# An antibody Fv against acylphosphatase

Our target is an acylphosphatase from Lactobacillales, a small enzyme that hydrolyses acyl phosphates.

Here is its sequence: MRAVTLKATGRVQGVGFRWATKVAADKCGVNGIVRNLMDGSVFIEAEGEDQRVQVFIDVVRQSPTDFGKVKHLEVHEVEPQNYHDFRITN

And here is the starting Fv, with its heavy and light variable domains: VH: EVQLLESGPELVRLGASVKVSCKASGYTSTKPFMYWVKQSHGKSLEWIGYIFPGRGETSYNQKFKGKATLTVDKSSSTAFMHLNSLTSEDSAVYYCARLEFNEEDDTIFDYWGQGTSVTVSS VL: DIVMTQAAPSVPVTPGESVSISCRSSKSALIFGLFNKLYWFLQRPGQSPQLLIYRGSNRFSGVPDRFSGSGSGTAFTLRISKVEAEDVGVYYCMQVDNDKFTFGGGTKLDVK

Co-folded model of the target and the binder:
């Protein structure tokens, strides 16, 4: 079990990024949340099997959207929250 | 409903400039994701560039860097494309288009202007 | 630069028949095995282009279910079943890659 938070900065709001992140999470088999922050960035919590979490991070880093672009991605290891699905919040 | 209305046809001389406008109506957002497409007579569609909502970030097809400049006037919900140093190869129909994304599902919306004919004469 | 190839510049069809339009890309449209950044547009005579299919296989709102997209990676197909006279026009594929939109050369559907 691995859990991370991600903060994506760049062209990430208003371009379908949160939805595309959910699609990526579901296909990678990771649980968590994605939401917009007031500063124009996107915040993600992701947890699951170590290899699946790493694949998900790689997808997010390279921008899982048609038109979005992640210019910078902060990754922090955290304790699992025991999510049962991946949700768009906010 | 969203409608995109482009400025009328332009007949311009070689070497001059032209500014095509694209006014959006039927929505409250001032942050459109707008893109522009060129179609020469009898030819395929060519992407020119887009302008991203928020800070007005742009991305251009390399072919049109230095030729086209995209801007937005947020107060009038109008996007503009400026073409400089016109040649006969710039004669075409120019479309503005808008993409909107529903961030909670896979729904998108795609809207197109009626096209602006630009004719460059000697 | 990406090259999008629609090998057939024109395809004749009789109303009621089905037709397939092919599109190939010099670079894979598939992002991390998740979804394809591939779009299909129709331009009817005298009209602006309109979106038909996005992300390879998703029908745009209001597009009849006789239109379907398939394929992945570098090869894509638009299928039109039970072609109607109103389906006449030029069909374009388009890929989004690295901030660039690249259209194919178009395939004219010639409805007889």

The site takes in a loop from Gln13 to Gly16, the helix that follows with Arg18 and Trp19, and a loop carrying Pro64, Asp66 and Phe67. Neighbouring strands supply the basic residues Arg11, Lys69 and Lys71.

Numbering runs sequentially along each chain. Binder residues are marked heavy or light, and all others belong to the target. Every structure and outcome we discuss is computed, with nothing measured at the bench. Each step mutates the parent, meaning the best design so far, and is compared with it.

## The light chain around Pro64 and Asp66

The first step changes light Ile31 to Tyr, and judged against the parent, it confers diminished predicted binding. The isoleucine rests on Pro64. Tyrosine keeps that contact and hydrogen bonds to the backbone of Gln62 and Ser63, but across the interface heavy Glu103 loses its bond to Gly16. Perhaps the larger ring shifts the whole fit. We keep the parent.

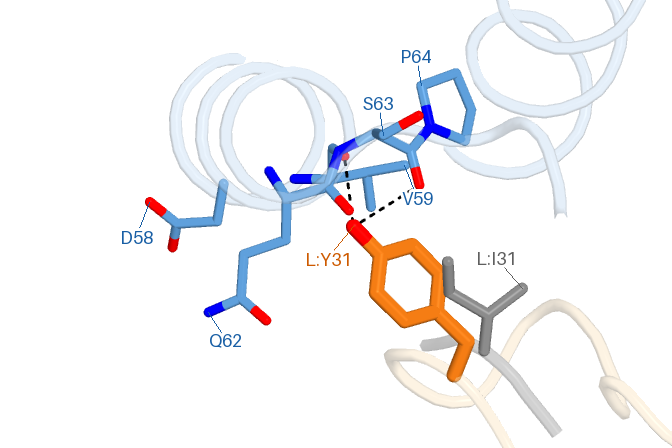
Light Ile31 to Tyr near Gln62, Ser63 and Pro64, with the old side chain gray, the new one orange and target residues blue, as in all the close-ups. Only one of the repeated predictions is pictured each time, with dashes for its possible hydrogen bonds; the description keeps to bonds found in a majority of the models.

Now, when it comes to light Ile31 to Ser with light Phe32 to Ile, predicted binding gets worse. The new isoleucine still lies against Val59 and Gln62, but the small, polar serine lets go of Pro64, and heavy Glu103 loses a bond to the Arg18 backbone. Reduced nonpolar cover is a plausible cost, and the parent stays.

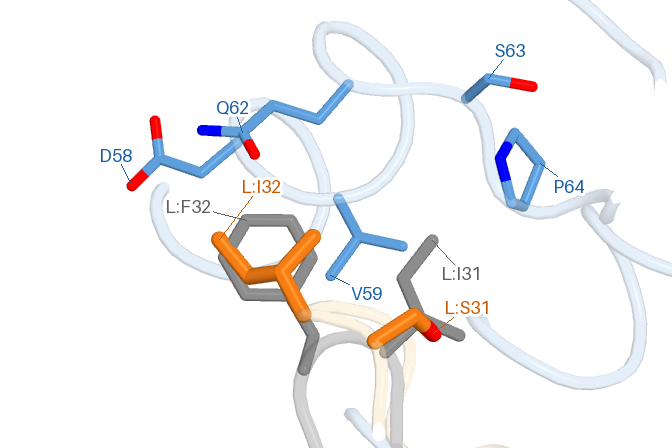
Light Ile31 to Ser and light Phe32 to Ile beside Val59, Gln62 and Pro64.

In the variant with heavy Tyr50 to Asn, light Phe32 to Met and light Arg55 to Leu, the modelled bond with the target is far weaker. The original residues hold Arg11, the Val59 patch, and Trp19 with Asp66, respectively. The variant has no reliable placement on the target, so we cannot read its contacts or single out a mutation. We set it aside.

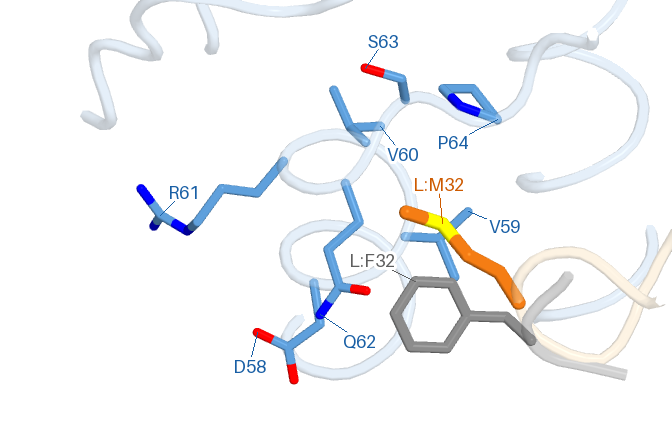
Light Phe32 to Met near Val59 and Gln62, with the variant laid onto the parent's pose.

Changing light Lys37 to Thr and light Val96 to Thr is about neutral for predicted affinity. Light residue 37 touches Asp66 either way, while light residue 96 trades contact with Phe67 for a hydrogen bond to the Asp66 backbone. Light Asp99 also loses its salt bridge to Arg11. Gains and losses may cancel, and the parent is unchanged.

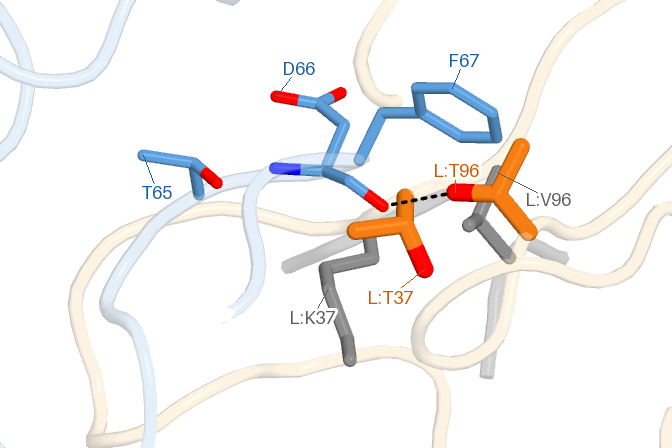
Light Lys37 to Thr and light Val96 to Thr beside Asp66 and Phe67.

## The Gly14 loop and the basic strands

The binder with heavy Arg55 to Asp, heavy Glu103 to Asp and heavy Asp105 to Ser is a stronger predicted hit. Heavy Glu103 already hydrogen bonds to the backbone of Gly14, Val15, Gly16 and Arg18. The shorter aspartate binds the unbroken run from Gly14 to Phe17 and keeps the Arg18 salt bridge. A loop offering backbone NH groups at the start of a helix is a natural home for a carboxylate.

Heavy Asp55 brings a negative charge just within reach of Lys71, where the arginine had no lasting contact, and heavy residue 105 only grazes Trp19 before and after. New salt bridges join heavy Glu57 to Lys69 and heavy Glu104 to Arg18. The credit cannot be divided, and all three mutations go into the new parent.

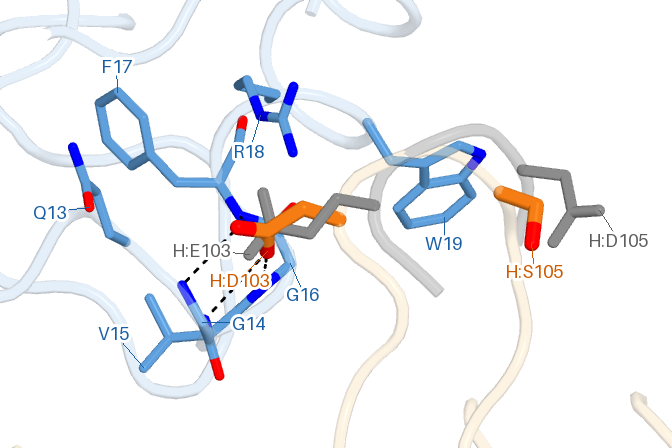
Heavy Glu103 to Asp and heavy Asp105 to Ser along the stretch from Gly14 to Trp19.

Judged against this parent, light Asp99 to Pro with light Phe101 to Leu confers essentially no change in predicted binding. Proline gives up salt bridges to Arg11 and Lys69, while leucine takes over the contact with Phe67. Light Asn98 gains a bond to the Gly68 backbone, though the bridges from heavy Glu57 to Lys69 and heavy Asp103 to Arg18 disappear. Those charge pairs seem dispensable in this setting. Neither mutation is kept.

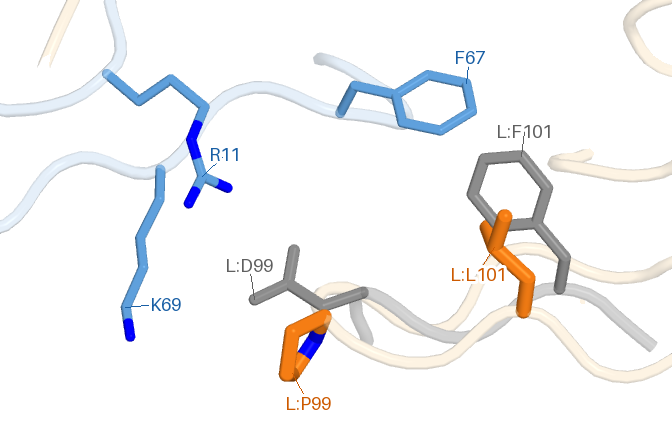
Light Asp99 to Pro and light Phe101 to Leu with Arg11, Phe67 and Lys69.

With heavy Glu57 to Arg and heavy Ser105 to Tyr, modelled binding gets worse. The glutamate pairs with Arg11 and Lys69, whereas arginine loses both and puts a positive charge near Lys71. The tyrosine, like the serine, hardly reaches Trp19. Repulsion is the likeliest explanation, though the tyrosine may contribute, and we keep the parent.

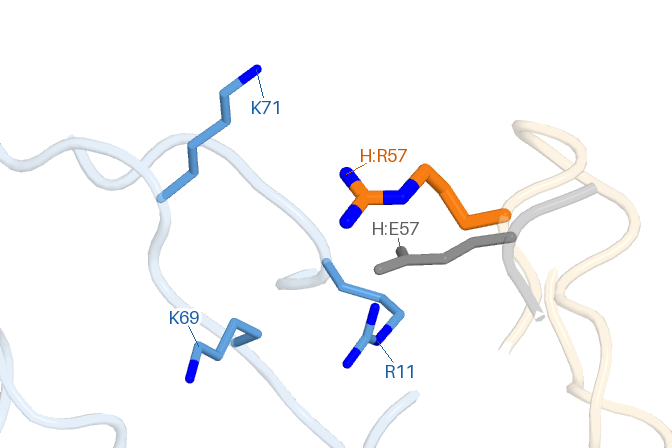
Heavy Glu57 to Arg facing Arg11, Lys69 and Lys71.

## Trp19, Asp66 and Phe67

In the variant with light Ile31 to Asn and light Arg55 to Trp, the predicted bond is weaker. Asparagine leaves Pro64. The arginine lies against Trp19 while pairing with Asp66, and tryptophan offers only a hydrogen bond to Asp66. Light Lys37 picks up a salt bridge there, but apparently that is not enough, so the parent stands.

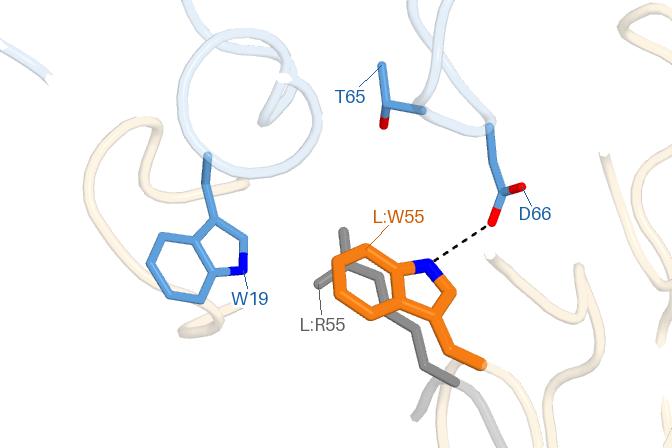
Light Arg55 to Trp beside Trp19 and Asp66.

Changing heavy Phe33 to Tyr and heavy Phe101 to Ile reduces predicted affinity. Both positions still touch Phe67. The tyrosine adds a hydrogen bond to its backbone, and the isoleucine keeps Val15 and also reaches Gly16. These contacts do not explain the decline, and we carry neither mutation forward.

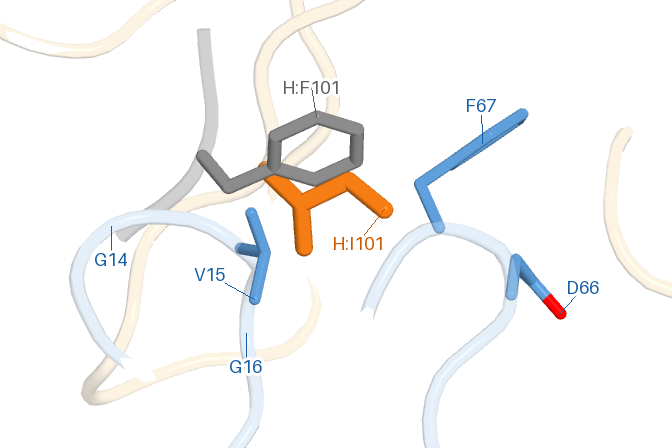
Heavy Phe101 to Ile among Val15, Gly16 and Phe67.

The binder with heavy Ser105 to Tyr and light Phe101 to Tyr is a weaker predicted hit. Heavy residue 105 again only brushes Trp19, and light residue 101 still meets Phe67. Heavy Lys31 loses contact with Gln13. The added hydroxyl beside Phe67 finds no target partner, which might carry a cost, but the cause is unclear. The parent stays.

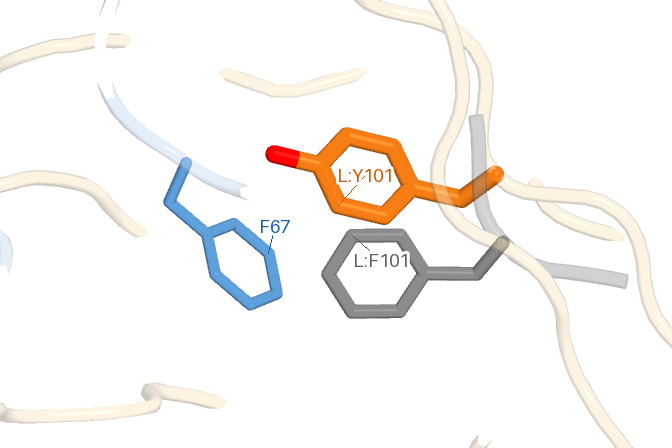
Light Phe101 to Tyr next to Phe67.

## Light CDR1 along the helices

Judged against the parent, light Phe32 to Ser, light Leu34 to Ala and light Arg55 to Tyr together confer greatly diminished predicted binding. The phenylalanine covers Val59, Gln62 and Pro64, while serine reaches only Val59. Alanine keeps Lys27 and exchanges Ala24 for Val23. Tyrosine retains Trp19 but cannot form the salt bridge to Asp66. Losing nonpolar bulk and a charge pair together probably accounts for the drop, and we discard the variant.

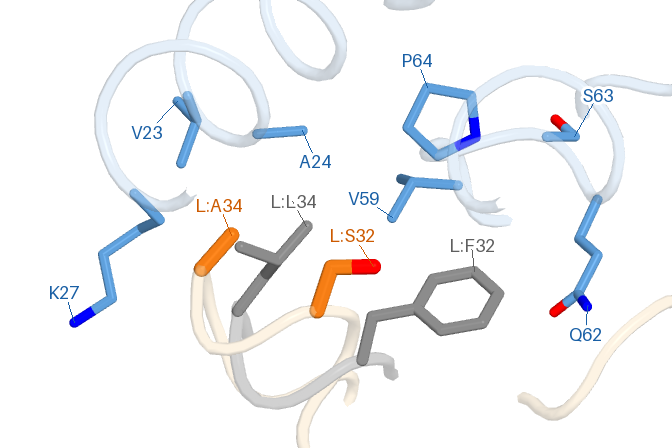
Light Phe32 to Ser and light Leu34 to Ala near Val23, Lys27, Val59 and Pro64.

When it comes to light Phe32 to Leu, light Phe35 to Met and light Tyr39 to Glu, predicted binding gets worse. Leucine reaches Val59 but neither Gln62 nor Pro64. Methionine keeps Ala20 and Val23 but loses Trp19. Glutamate drops the tyrosine's hydrogen bond to Asp66, which it would be expected to repel, and the salt bridge from light Arg55 goes too. We keep the parent.

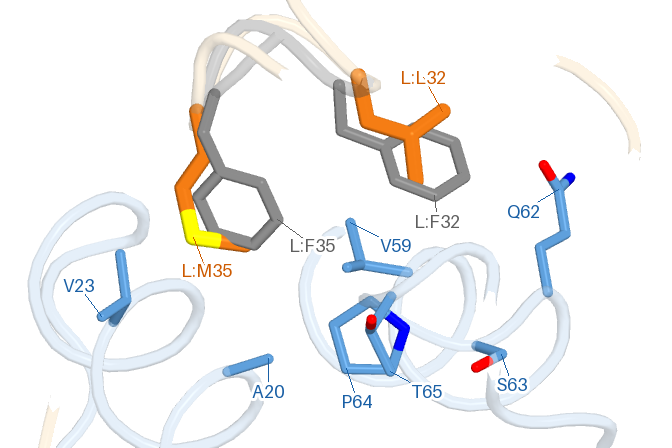
Light Phe32 to Leu and light Phe35 to Met near Ala20, Val23, Val59 and Pro64.

In the variant with light Phe32 to Gln, light Arg55 to Lys and light Asp99 to Asn, the modelled bond is weaker. Glutamine also retreats to Val59 alone. Lysine leaves Trp19 and scarcely meets Asp66, suggesting that arginine's flat guanidinium matters as well as its charge. Asparagine replaces the salt bridges to Arg11 and Lys69 with a hydrogen bond to Arg11. Again the parent stands.

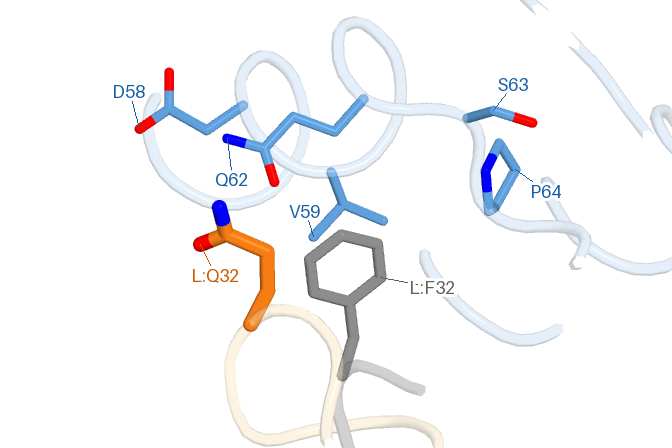
Light Phe32 to Gln beside Val59, Gln62 and Pro64.

## The CDR3 loops and their surroundings

The single mutation heavy Phe101 to Val enhances predicted affinity. Valine touches Val15 and Phe67 just as the ring does, while heavy Glu104 now reaches Ile88 and light Val96 meets Asp66. A compact side chain may let the neighbouring loops settle closer. The earlier isoleucine is larger and comes paired with heavy Tyr33, so it does not test quite the same thing. This is our new parent.

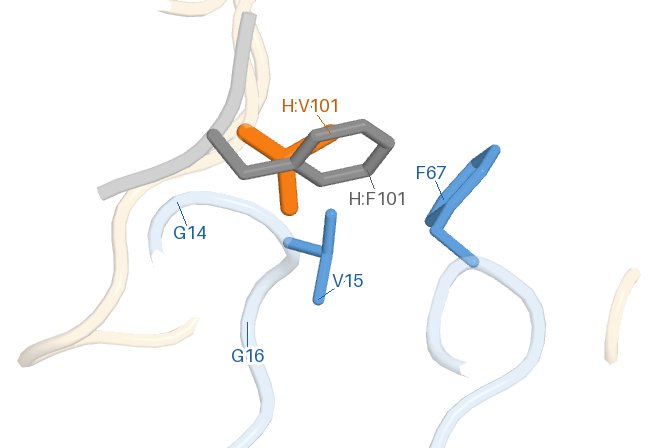
Heavy Phe101 to Val between Val15 and Phe67.

The binder with heavy Asn102 to Tyr, heavy Asp103 to Phe and heavy Asp106 to Ala is a far weaker predicted hit. Tyrosine loses the asparagine's faint contact with Gly16, and alanine still touches Trp19. Phenylalanine lies against Arg18 and Ile88, but the aspartate's hydrogen bonds from Gly14 to Phe17 and its salt bridge all vanish. That is probably the main cost, and we keep the parent.

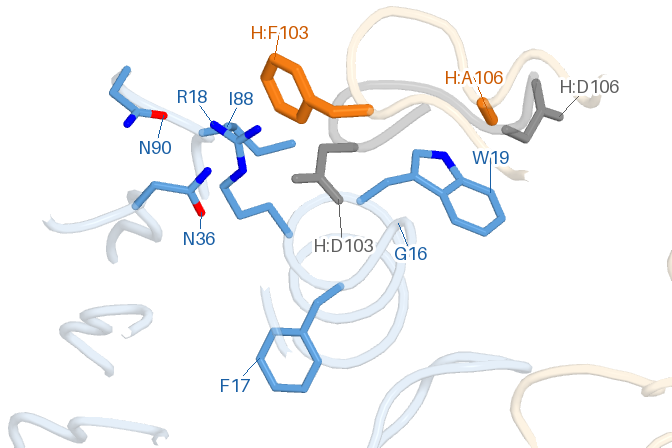
Heavy Asp103 to Phe and heavy Asp106 to Ala near Arg18, Trp19 and Ile88.

Judged against the parent, heavy Asp106 to Pro with light Asp99 to Ala confers improved predicted binding. Proline keeps the contact with Trp19, offering a nonpolar ring in place of a charge. Alanine gives up the salt bridges to Arg11 and Lys69, but touches Phe67 and forms a main-chain hydrogen bond with Asp66. Light Asn98 now bonds to Arg11 and the Asp66 backbone. This closer fit plausibly outweighs the lost charge pairs, and both mutations enter the parent.

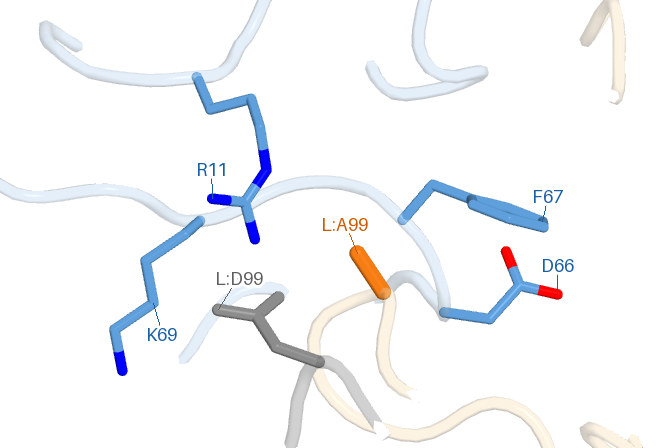
Light Asp99 to Ala with Arg11, Asp66, Phe67 and Lys69.

With heavy Asp110 to Trp and light Ile31 to Tyr, predicted binding gets worse. Heavy residue 110 makes no lasting target contact in either form. Tyrosine touches Pro64 and Thr65 as isoleucine does, but light Phe32 loses Pro64. As in the first step, the ring may disturb other contacts, though the tryptophan could also act indirectly. The parent stays.

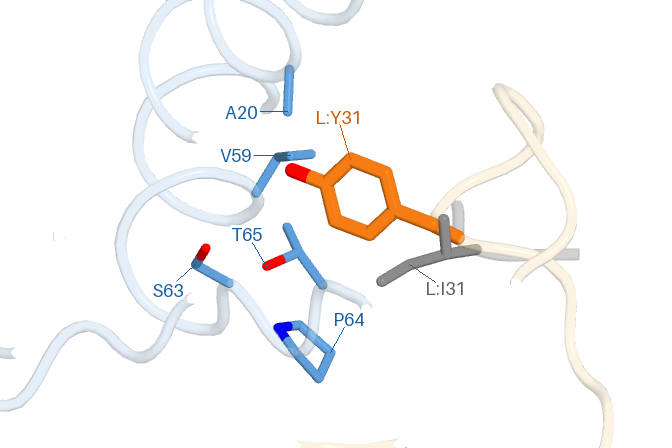
Light Ile31 to Tyr beside Pro64 and Thr65.

## What this target wants

The best design carries heavy Asp55, Val101, Asp103, Ser105 and Pro106, together with light Ala99. It has a confidently modelled interface and is predicted to bind far better than the starting Fv.

Its sequence is: VH: EVQLLESGPELVRLGASVKVSCKASGYTSTKPFMYWVKQSHGKSLEWIGYIFPGDGETSYNQKFKGKATLTVDKSSSTAFMHLNSLTSEDSAVYYCARLEVNDESPTIFDYWGQGTSVTVSS VL: DIVMTQAAPSVPVTPGESVSISCRSSKSALIFGLFNKLYWFLQRPGQSPQLLIYRGSNRFSGVPDRFSGSGSGTAFTLRISKVEAEDVGVYYCMQVDNAKFTFGGGTKLDVK

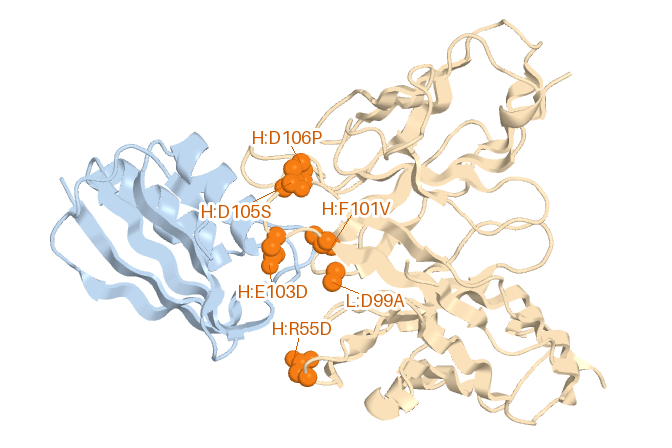
The whole final complex, with the target pale blue, the binder pale orange and side chains that differ from the start as orange spheres.

The predictions favor a carboxylate at heavy 103, aspartate in the best design, nestled against the backbone from Gly14 to Phe17. They favor acidic partners for Arg11 and Arg18 at heavy 57 and 104. Around Phe67 they favor nonpolar side chains, including heavy Phe33 and a compact valine at heavy 101. Proline at heavy 106 and alanine at light 99 do well as a pair.

On the light chain, they favor keeping Ile31, Phe32, Leu34 and Phe35 as a hydrophobic cover over Pro64 and the helices. Light Tyr39 and light Arg55 hold Asp66, with the arginine also lying against Trp19. Most of these preferences come from combined mutations, so the evidence for any one position is indirect.

They argue against tyrosine or small polar residues at light 31, stripping bulk from that loop, placing like charges near Lys71 or Asp66, and giving up the carboxylate at heavy 103. An extra hydrogen bond alone is no guarantee of better predicted binding.